# Side-chain swaps in an antibody Fv against ATP synthase subunit delta

The target is ATP synthase subunit delta from Bacillota: MAELVGKRYGSAFFQLAKEENIVKEMYEEFKFVNDTVKNEKDLKILLESPRLNADEKKEIIENIFSGKVNAKLLGLLKLIIEKRRIKSLNDIFNEFKALVDEDNNKIKATAVTVVEMKDKELNDLKTLLEEKLNQKVELKNVIDKTLLGGVLLRIGDKVIDGSIKRRMELLREDLLKIKVI

Starting Fv, with heavy (H:) and light (L:) chains each numbered sequentially: VH: DVQLQESGPSLVKPSQTLSLTCSVTGDSIRLFAWSWIRKFPGNRLEYMGYVFSKELIYYNPSLKSRISITRDTSKNQYYLDLNSVTTEDTATYYCANFNGPYWGQGTLVTVSA VL: DIVLTQSPATLSVTPGNSVSLSCRASQSISSNLHWYQQKSHESPRLLIKAASTRVSGIPSRFSGSGSGTDFTLSINSVETEDFGMYFCQQRYLDSVTFGGGTKLEIK

Predicted starting complex, target first:
């Protein structure tokens, strides 16, 4: 049960942070909050006490953390309190941290094309990259009508040009070389 | 209405401990974090620290070896102790709640022989 | 650790004109930047919290903007009561610091 609560709230907050492009900031802030609650016994006792109602616990969180952390993280903390999940805060943070660590280990790639790639073609390219690199890949398609045709693949600082059939064969060969490097 | 009032000596000799009290009326101090701030001659503000509880305290690193901030919920007061003062500690000292908006009027403390 | 640099140090303005005050943080503090006003012989007064949220009772001519490292307090149509010191403050995570202040004075 505690593991499932951690996954539910941790992954939801990670998705929010990823969508808002604030993953790094939210990690630093959430770590600070979790460490504060874990290490400050009086605060932990108050937040976990059955003698305080949810509104009182939310007021404590507001009084300590407002102005120190992003409002979205404050919102998560208040939701956790409302749903009576404050005892699972460390599990929620650990799931969030695991997703951040996994995301940091993903290779970011962009396929730049004249026309939008079909979902199957994009997934096939993603799978090929993941097999070649032996690592998870986040691949997105960007349309650039100024290309002469084909696919321009950006992997970190490297650019691989696969704009014709022959170039597609060279692209395949270049992908095989990246794993050796 | 929450009101804060600083009290303590206006003159302290070098090497002594500066001790100030903030008395809070209008609400309990129990569920808030409470700050000390000082203003030097020349209009520079320095955040000194806050207290919420015995274990949830922040001190400005430049003061950490000399500062203590404590509270007494039964008296609805919180305190500043600053050890080993020098003339450079001459300032107007304010108490305030951490998130605002409540501030005391300030008390000028002069450190001189 | 986090240094706030305010500029200019002094800003002279004729009442009725608009001004902008700058605060720069030595590292990103997200939106955790707060603005205070302090007039002679008064306590500081919180104007703006969290970069852009005006505190209840503060006139609408005050507004704040920015995130990350660069923040601005704007005063549209300065009034004679607005002259005094302005401080930015950050409370990011486990640190609290003030900027050096900007003096707003009559031209």
């Amino acid at each position: 049960m505690a593991e499932l609560v951690g996954k539910r709230y941790g992954s939801a907050f990670f998705q929010l942070a990823k969508e808002e492009n604030i993953v790094k900031e939210m990690y630093e802030e959430f770590k600070f909050v979790n460490d504060t609650v874990k290490n400050e016994k009086d605060l932990k006792i108050l937040l976990e006490s059955p003698r305080l109602n949810a509104d009182e616990k939310k007021e404590i969180i507001e009084n300590i953390f407002s102005g120190k952390v992003n409002a979205k993280l404050l919102g998560l903390l208040k939701l956790i309190i409302e749903k009576r999940r404050i005892k699972s805060l460390n599990d929620i943070f650990n799931e969030f941290k695991a997703l951040v660590d996994e995301d940091n280990n993903k290779i970011k790639a962009t396929a730049v094309t004249v026309v939008e790639m079909k979902d199957k073609e994009l997934n096939d390219l993603k799978t090929l990259l993941e097999e070649k690199l032996n690592q998870k890949v986040e691949l997105k398609n960007v349309i650039d009508k100024t290309l002469l045709g084909g696919v321009l693949l950006r992997i970190g600082d490297k650019v691989i040009d696969g704009s014709i059939k022959r170039r597609m064969e060279l692209l395949r060969e270049d992908l095989l070389k990246i794993k050796v490097i | 209405d929450v009101q804060l009032q600083e009290s303590g000596p206006s003159l302290v000799k070098p090497s002594q401990t500066l001790s100030l009290t903030c008395s809070v009326t209008g609400d309990s101090i129990r569920l808030f974090a409470w700050s000390w701030i000082r203003k030097f001659p020349g209009n520079r503000l320095e955040y000194m620290g806050y207290v919420f509880s015995k274990e949830l305290i922040y001190y400005n690193p430049s003061l950490k070896s000399r500062i203590s901030i404590t509270r007494d919920t039964s008296k609805n007061q919180y305190y500043l102790d600053l050890n080993s003062v020098t003339t450079e500690d001459t300032a107007t000292y304010y108490c305030a709640n951490f998130n605002g908006p409540y501030w005391g009027q300030g008390t000028l403390v002069t450190v001189s022989a | 650790d986090i240094v706030l640099t305010q500029s200019p140090a002094t800003l002279s303005v004729t009442p009725g004109n608009s001004v902008s005050l700058s605060c720069r943080a030595s590292q990103s503090i997200s939106s955790n930047l707060h603005w205070y006003q302090q007039k002679s012989h008064e306590s500081p007064r919180l104007l703006i919290k969290a970069a852009s949220t005006r505190v209840s009772g503060i006139p609408s001519r005050f507004s704040g903007s920015g995130s990350g490292t660069d923040f601005t307090l704007s005063i549209n149509s300065v009034e004679t009561e607005d002259f005094g010191m302005y401080f930015c403050q950050q409370r990011y995570l486990d640190s609290v610091t003030f900027g050096g202040g900007t003096k707003l004075e009559i031209k």

All structures and binding outcomes here are computed predictions, and none comes from an assay.

## Round 1: L:Ser30→Lys

The starting design is the first baseline. It has no reliable pose, so the contacts of L:Ser30 in CDR-L1 are unknown. Does lysine here raise, lower or preserve predicted binding?

Result: It lowers predicted binding. The variant cannot be placed reliably either, so no contact explains the loss.

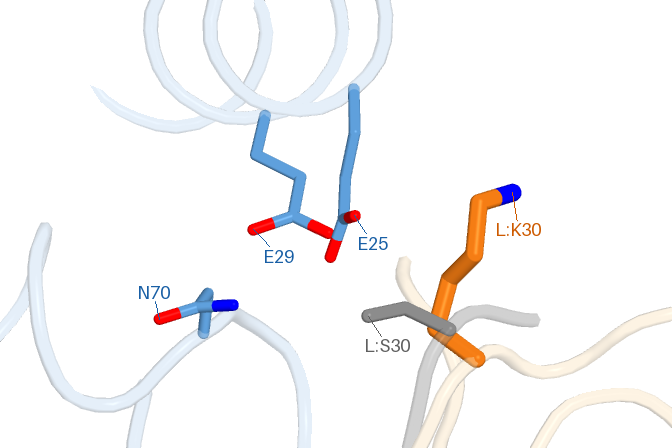
L:Ser30→Lys, with the old side chain gray, the new one orange, and target Glu25, Glu29 and Asn70 blue. Only one of the repeated predictions is pictured each time, with dashes for its possible hydrogen bonds; the text counts only contacts that most of the models share.

## Round 2: L:Leu93→Arg

L:Leu93 sits in CDR-L3, with no partners that can be assigned. Does swapping it for arginine weaken binding?

Result: Yes, it is predicted to. A hydrophobic side chain becomes long and charged, but without a trustworthy pose the cause stays open.

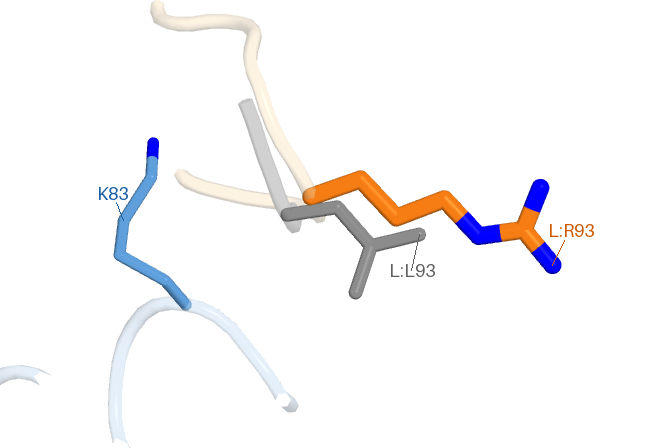
L:Leu93→Arg and target Lys83, with the old binder laid onto the new pose.

## Round 3: H:Phe52→Met

The contacts of H:Phe52 in CDR-H2 are likewise unknown. Is methionine a help, a hindrance or neither?

Result: Neither, really, in the prediction. H:Met52 rests against target Ile64, suggesting that another hydrophobic side chain can serve here. The baseline keeps phenylalanine.

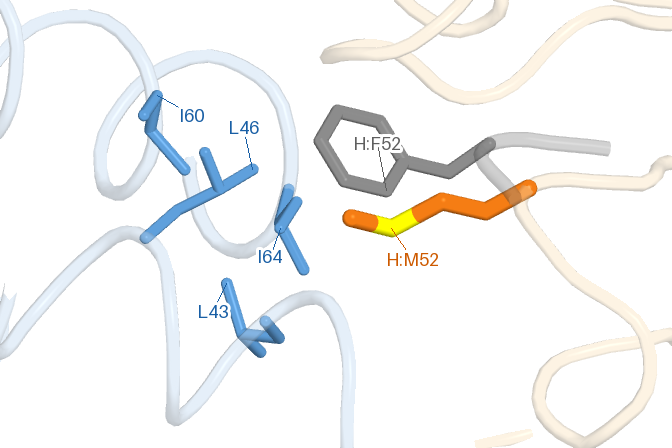
H:Phe52→Met with target Leu43, Leu46, Ile60 and Ile64.

## Round 4: L:Tyr92→Met

L:Tyr92 in CDR-L3 has no established contacts. Before methionine goes on an order sheet, does it hurt binding?

Result: Yes, predicted binding suffers. Losing the aromatic ring may matter, although the pose is too uncertain to show how.

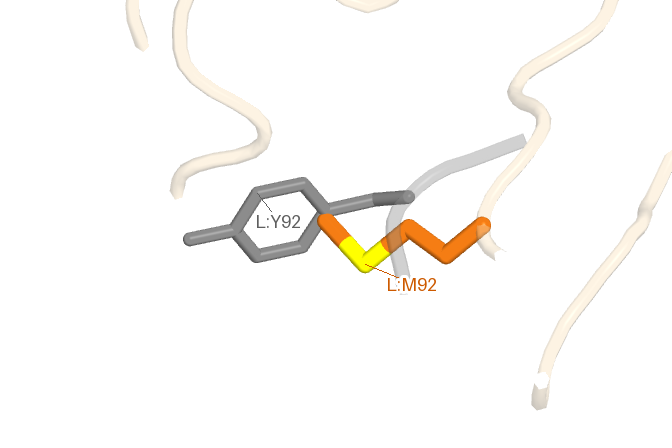
L:Tyr92→Met, with the old binder laid onto the new pose and no target residue close enough to draw.

## Round 5: L:Arg91→Ser

L:Arg91, also in CDR-L3, has no known partners on the target. What is the verdict on serine?

Result: Beneficial for predicted binding, and the swap enters the baseline. The Fv now has a credible pose, with L:Ser91 hydrogen-bonding to the backbone of target Gly67. A small hydroxyl side chain probably lets this target loop come closer than bulky arginine does.

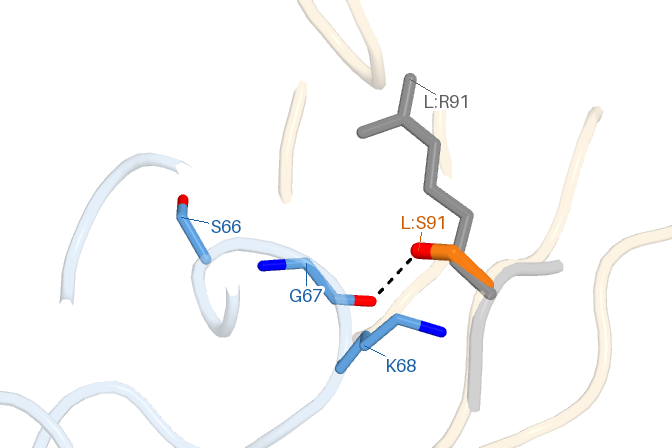
L:Arg91→Ser with target Ser66, Gly67 and Lys68.

## Round 6: L:Tyr92→Leu

In the new baseline, L:Tyr92 lies against Glu29 on a target helix. Is leucine a gain or a loss for binding?

Result: Seemingly a large loss, as computed. The model no longer places the Fv with confidence. Leucine is hydrophobic but lacks the flat ring and polar tip that may suit a glutamate neighbor.

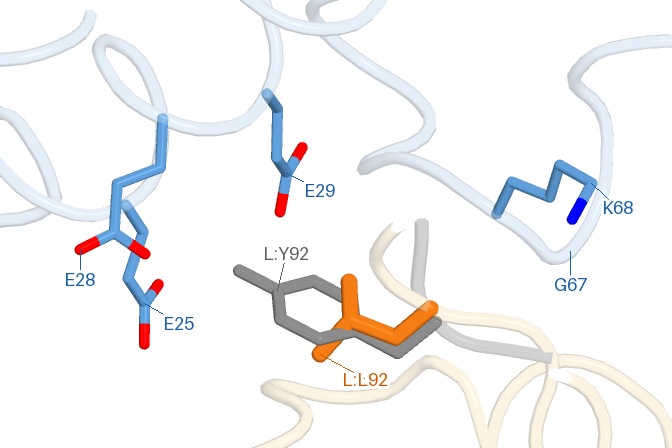
L:Tyr92→Leu laid onto the baseline pose, with target residues including Glu25, Glu28 and Glu29.

## Round 7: H:Arg30→Phe

H:Arg30 in CDR-H1 only grazes target Leu46 and Leu52. Does phenylalanine raise, lower or preserve binding?

Result: It roughly preserves predicted binding, and arginine stays. The new ring packs against target Leu46, but that contact may be too peripheral to matter much.

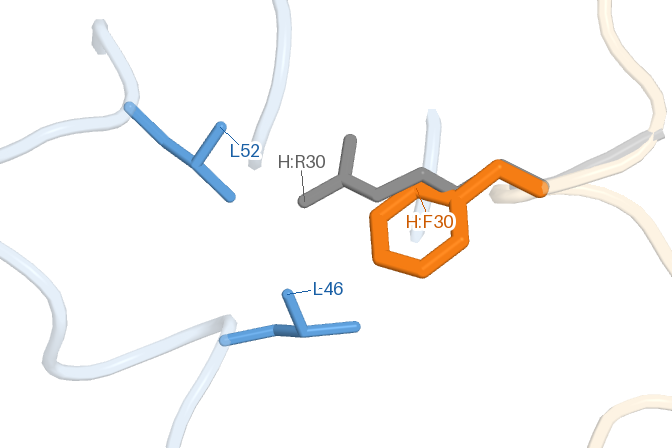
H:Arg30→Phe with target Leu46 and Leu52.

## Round 8: L:Tyr92→Glu

L:Tyr92 still leans on target Glu29. Does glutamate in its place weaken binding?

Result: Yes, predicted binding falls sharply, and no dependable pose remains. Repulsion from target Glu29 may contribute. Since uncharged methionine and leucine also lose ground, the likelier shared cause is removal of the tyrosine's ring and hydroxyl.

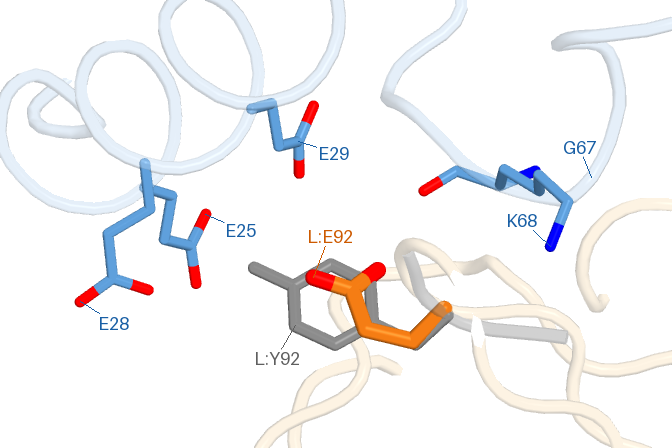
L:Tyr92→Glu laid onto the baseline pose, with target residues including Glu25, Glu28 and Glu29.

## Round 9: L:Leu93→Ile

L:Leu93 nestles against target Glu29 and Phe32, while its backbone hydrogen-bonds to the backbone and side chain of target Lys68. Is isoleucine a help, a hindrance or neither?

Result: A major hindrance to predicted binding. The pose becomes uncertain although size and hydrophobicity hardly change. Shape probably matters: isoleucine branches closer to the backbone, which could disturb both the packing and the hydrogen bonds.

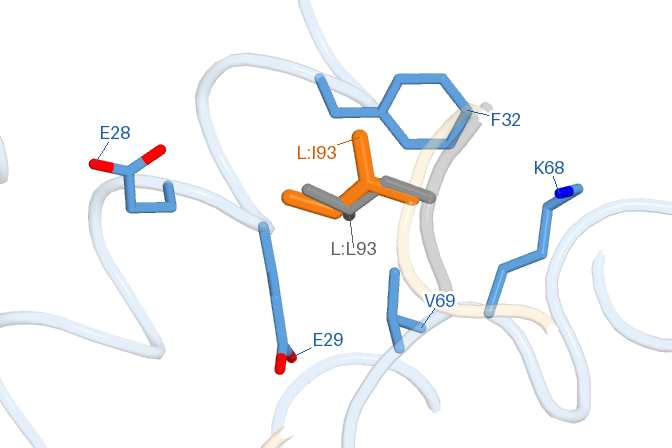
L:Leu93→Ile with target Glu28, Glu29, Phe32, Lys68 and Val69.

## Round 10: L:Lys49→Glu

The framework residue L:Lys49 lightly brushes target Glu62 and Ser66. Before anyone orders the glutamate variant, does it hurt binding?

Result: Yes, predicted binding suffers badly, and the Fv has no convincing placement. Reversing the charge near target Glu62 plausibly turns attraction into repulsion, which needs little direct contact.

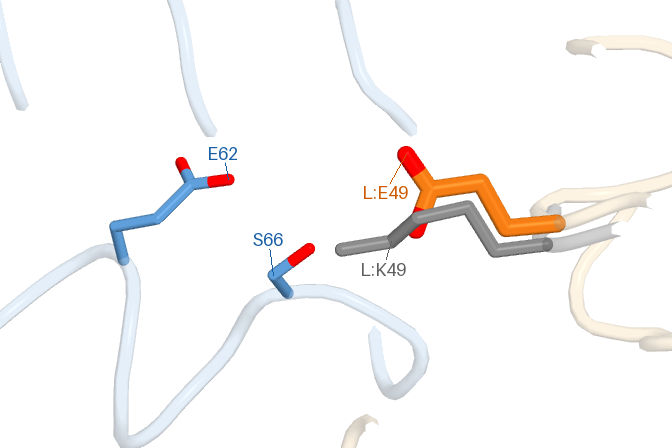
L:Lys49→Glu with target Glu62 and Ser66.

## Round 11: H:Phe32→Tyr

H:Phe32 in CDR-H1 rests on target Asn63. What is the verdict on tyrosine?

Result: Beneficial in the prediction, so it joins L:Ser91 in the baseline. H:Tyr32 keeps that packing and adds a hydrogen bond to target Glu59, the likely source of the gain.

Shifts elsewhere may help too. H:Leu31 now meets target Leu46, L:His34 meets target Gly67, and L:Lys49 hydrogen-bonds to target Ser66. H:Glu55 is also no longer close to the like charge of target Asp42.

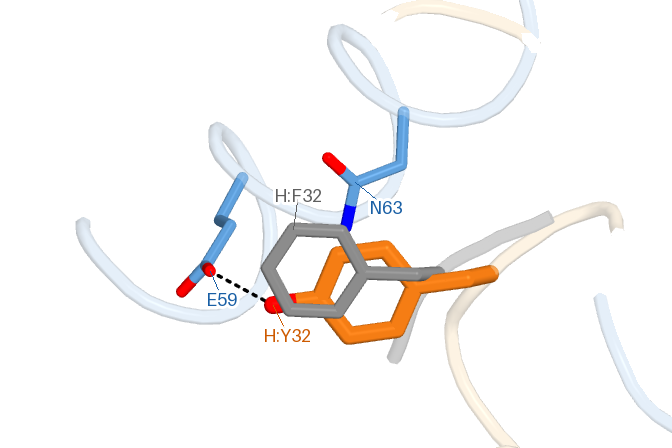
H:Phe32→Tyr with target Glu59 and Asn63.

## Round 12: L:Leu93→Asp

L:Leu93 retains its packing with target Glu29 and Phe32 and its backbone bonds to target Lys68. Is aspartate a gain or a loss?

Result: Seemingly a heavy loss in predicted binding, leaving the pose in doubt. A short, charged side chain probably cannot reproduce leucine's fit against target Phe32, and it may also repel target Glu29.

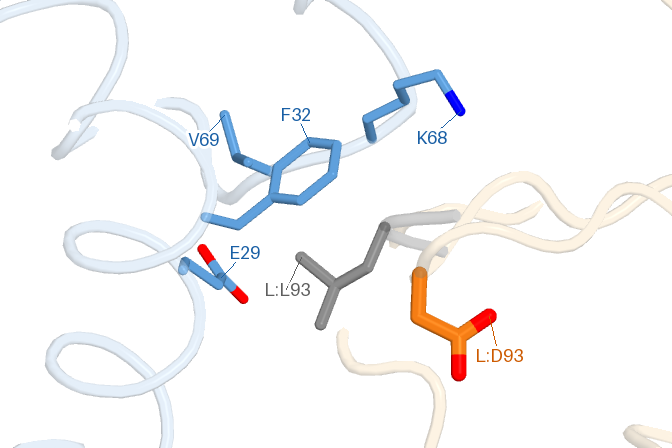
L:Leu93→Asp laid onto the baseline pose, with target Glu29, Phe32, Lys68 and Val69.

## Round 13: H:Phe98→Asn

H:Phe98 in CDR-H3 presses against target Lys68. Does asparagine raise, lower or preserve binding?

Result: It lowers predicted binding. H:Asn98 hydrogen-bonds to the backbone of target Asn63, while H:Phe52 gains packing with target Ile60 and H:Leu56 with target Leu43.

However, hydrogen bonds disappear between the H:Leu31 backbone and target Asn63, H:Tyr50 and target Lys68, and L:Lys49 and target Ser66. The ring seems to support an arrangement worth more than the new contacts.

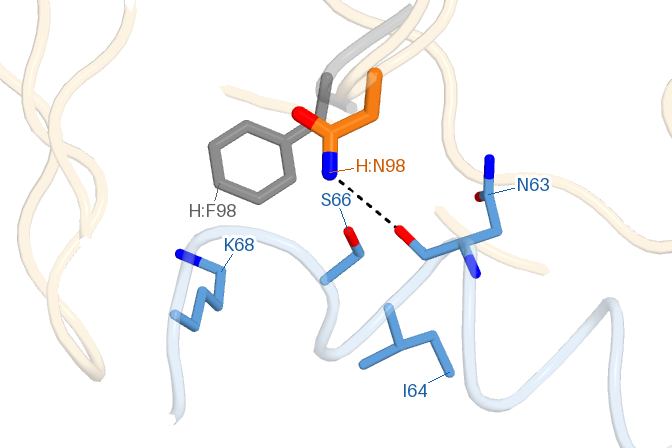
H:Phe98→Asn with target Asn63, Ile64, Ser66 and Lys68.

## Round 14: L:Leu93→Ala

L:Leu93 still touches target Glu29 and Phe32 and holds target Lys68 through its backbone. Does alanine weaken binding?

Result: Yes, greatly, according to the prediction, and no reliable pose emerges. Alanine has the same backbone groups, so leucine's side chain is probably needed to seat this loop.

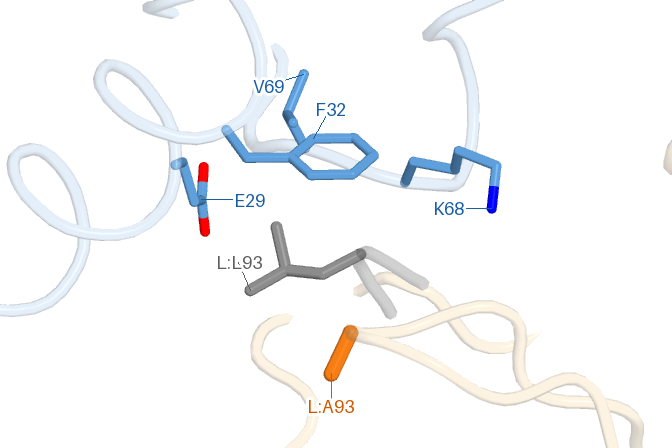
L:Leu93→Ala laid onto the baseline pose, with target Glu29, Phe32, Lys68 and Val69.

## Round 15: H:Glu55→Gly

H:Glu55 in CDR-H2 sits near target Glu40, which is also negative. Is glycine a help, a hindrance or neither?

Result: A help to predicted binding, and the swap is kept. H:Gly55 only skims target Glu40, so the gain likely comes from relieving repulsion, though added backbone freedom could contribute.

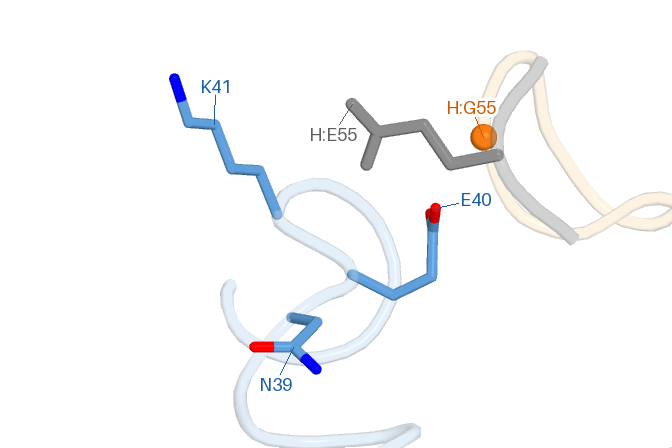
H:Glu55→Gly with target Asn39, Glu40 and Lys41.

## What this target wants from a binder

The best design combines L:Arg91→Ser, H:Phe32→Tyr and H:Glu55→Gly. It is predicted to bind far better than the start, with moderate confidence in the modelled interface.

Final Fv: VH: DVQLQESGPSLVKPSQTLSLTCSVTGDSIRLYAWSWIRKFPGNRLEYMGYVFSKGLIYYNPSLKSRISITRDTSKNQYYLDLNSVTTEDTATYYCANFNGPYWGQGTLVTVSA VL: DIVLTQSPATLSVTPGNSVSLSCRASQSISSNLHWYQQKSHESPRLLIKAASTRVSGIPSRFSGSGSGTDFTLSINSVETEDFGMYFCQQSYLDSVTFGGGTKLEIK

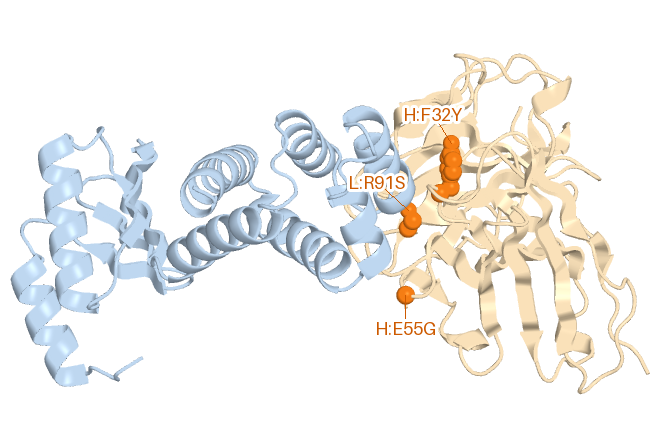
The final complex, with the target pale blue, the binder pale orange and the changed side chains as orange spheres.

The predictions favor a close fit around the target loop from Ser66 to Val69. Small, polar L:Ser91 reaches its backbone, as do L:Asn32 and H:Asn99, while aromatic H:Phe98 and H:Tyr50 lie against target Lys68. Of these, only L:91 and H:98 are tested by swaps. Nearby, they favor tyrosine at L:92 against target Glu29, and specifically leucine at L:93 against target Glu29 and Phe32.

Hydrophobic H:Leu31, H:Phe52 and H:Leu56 cover the target patch of Leu43, Leu46, Ile60 and Ile64. Around the target's acidic residues, the predictions favor tyrosine at H:32 for Glu59, lysine at L:49 near Glu62, and glycine over glutamate at H:55 near Glu40.

They disfavor negative charges beside those acids, bulky arginine at L:91, loss of the rings at L:92 or H:98, and even a conservative replacement of L:Leu93.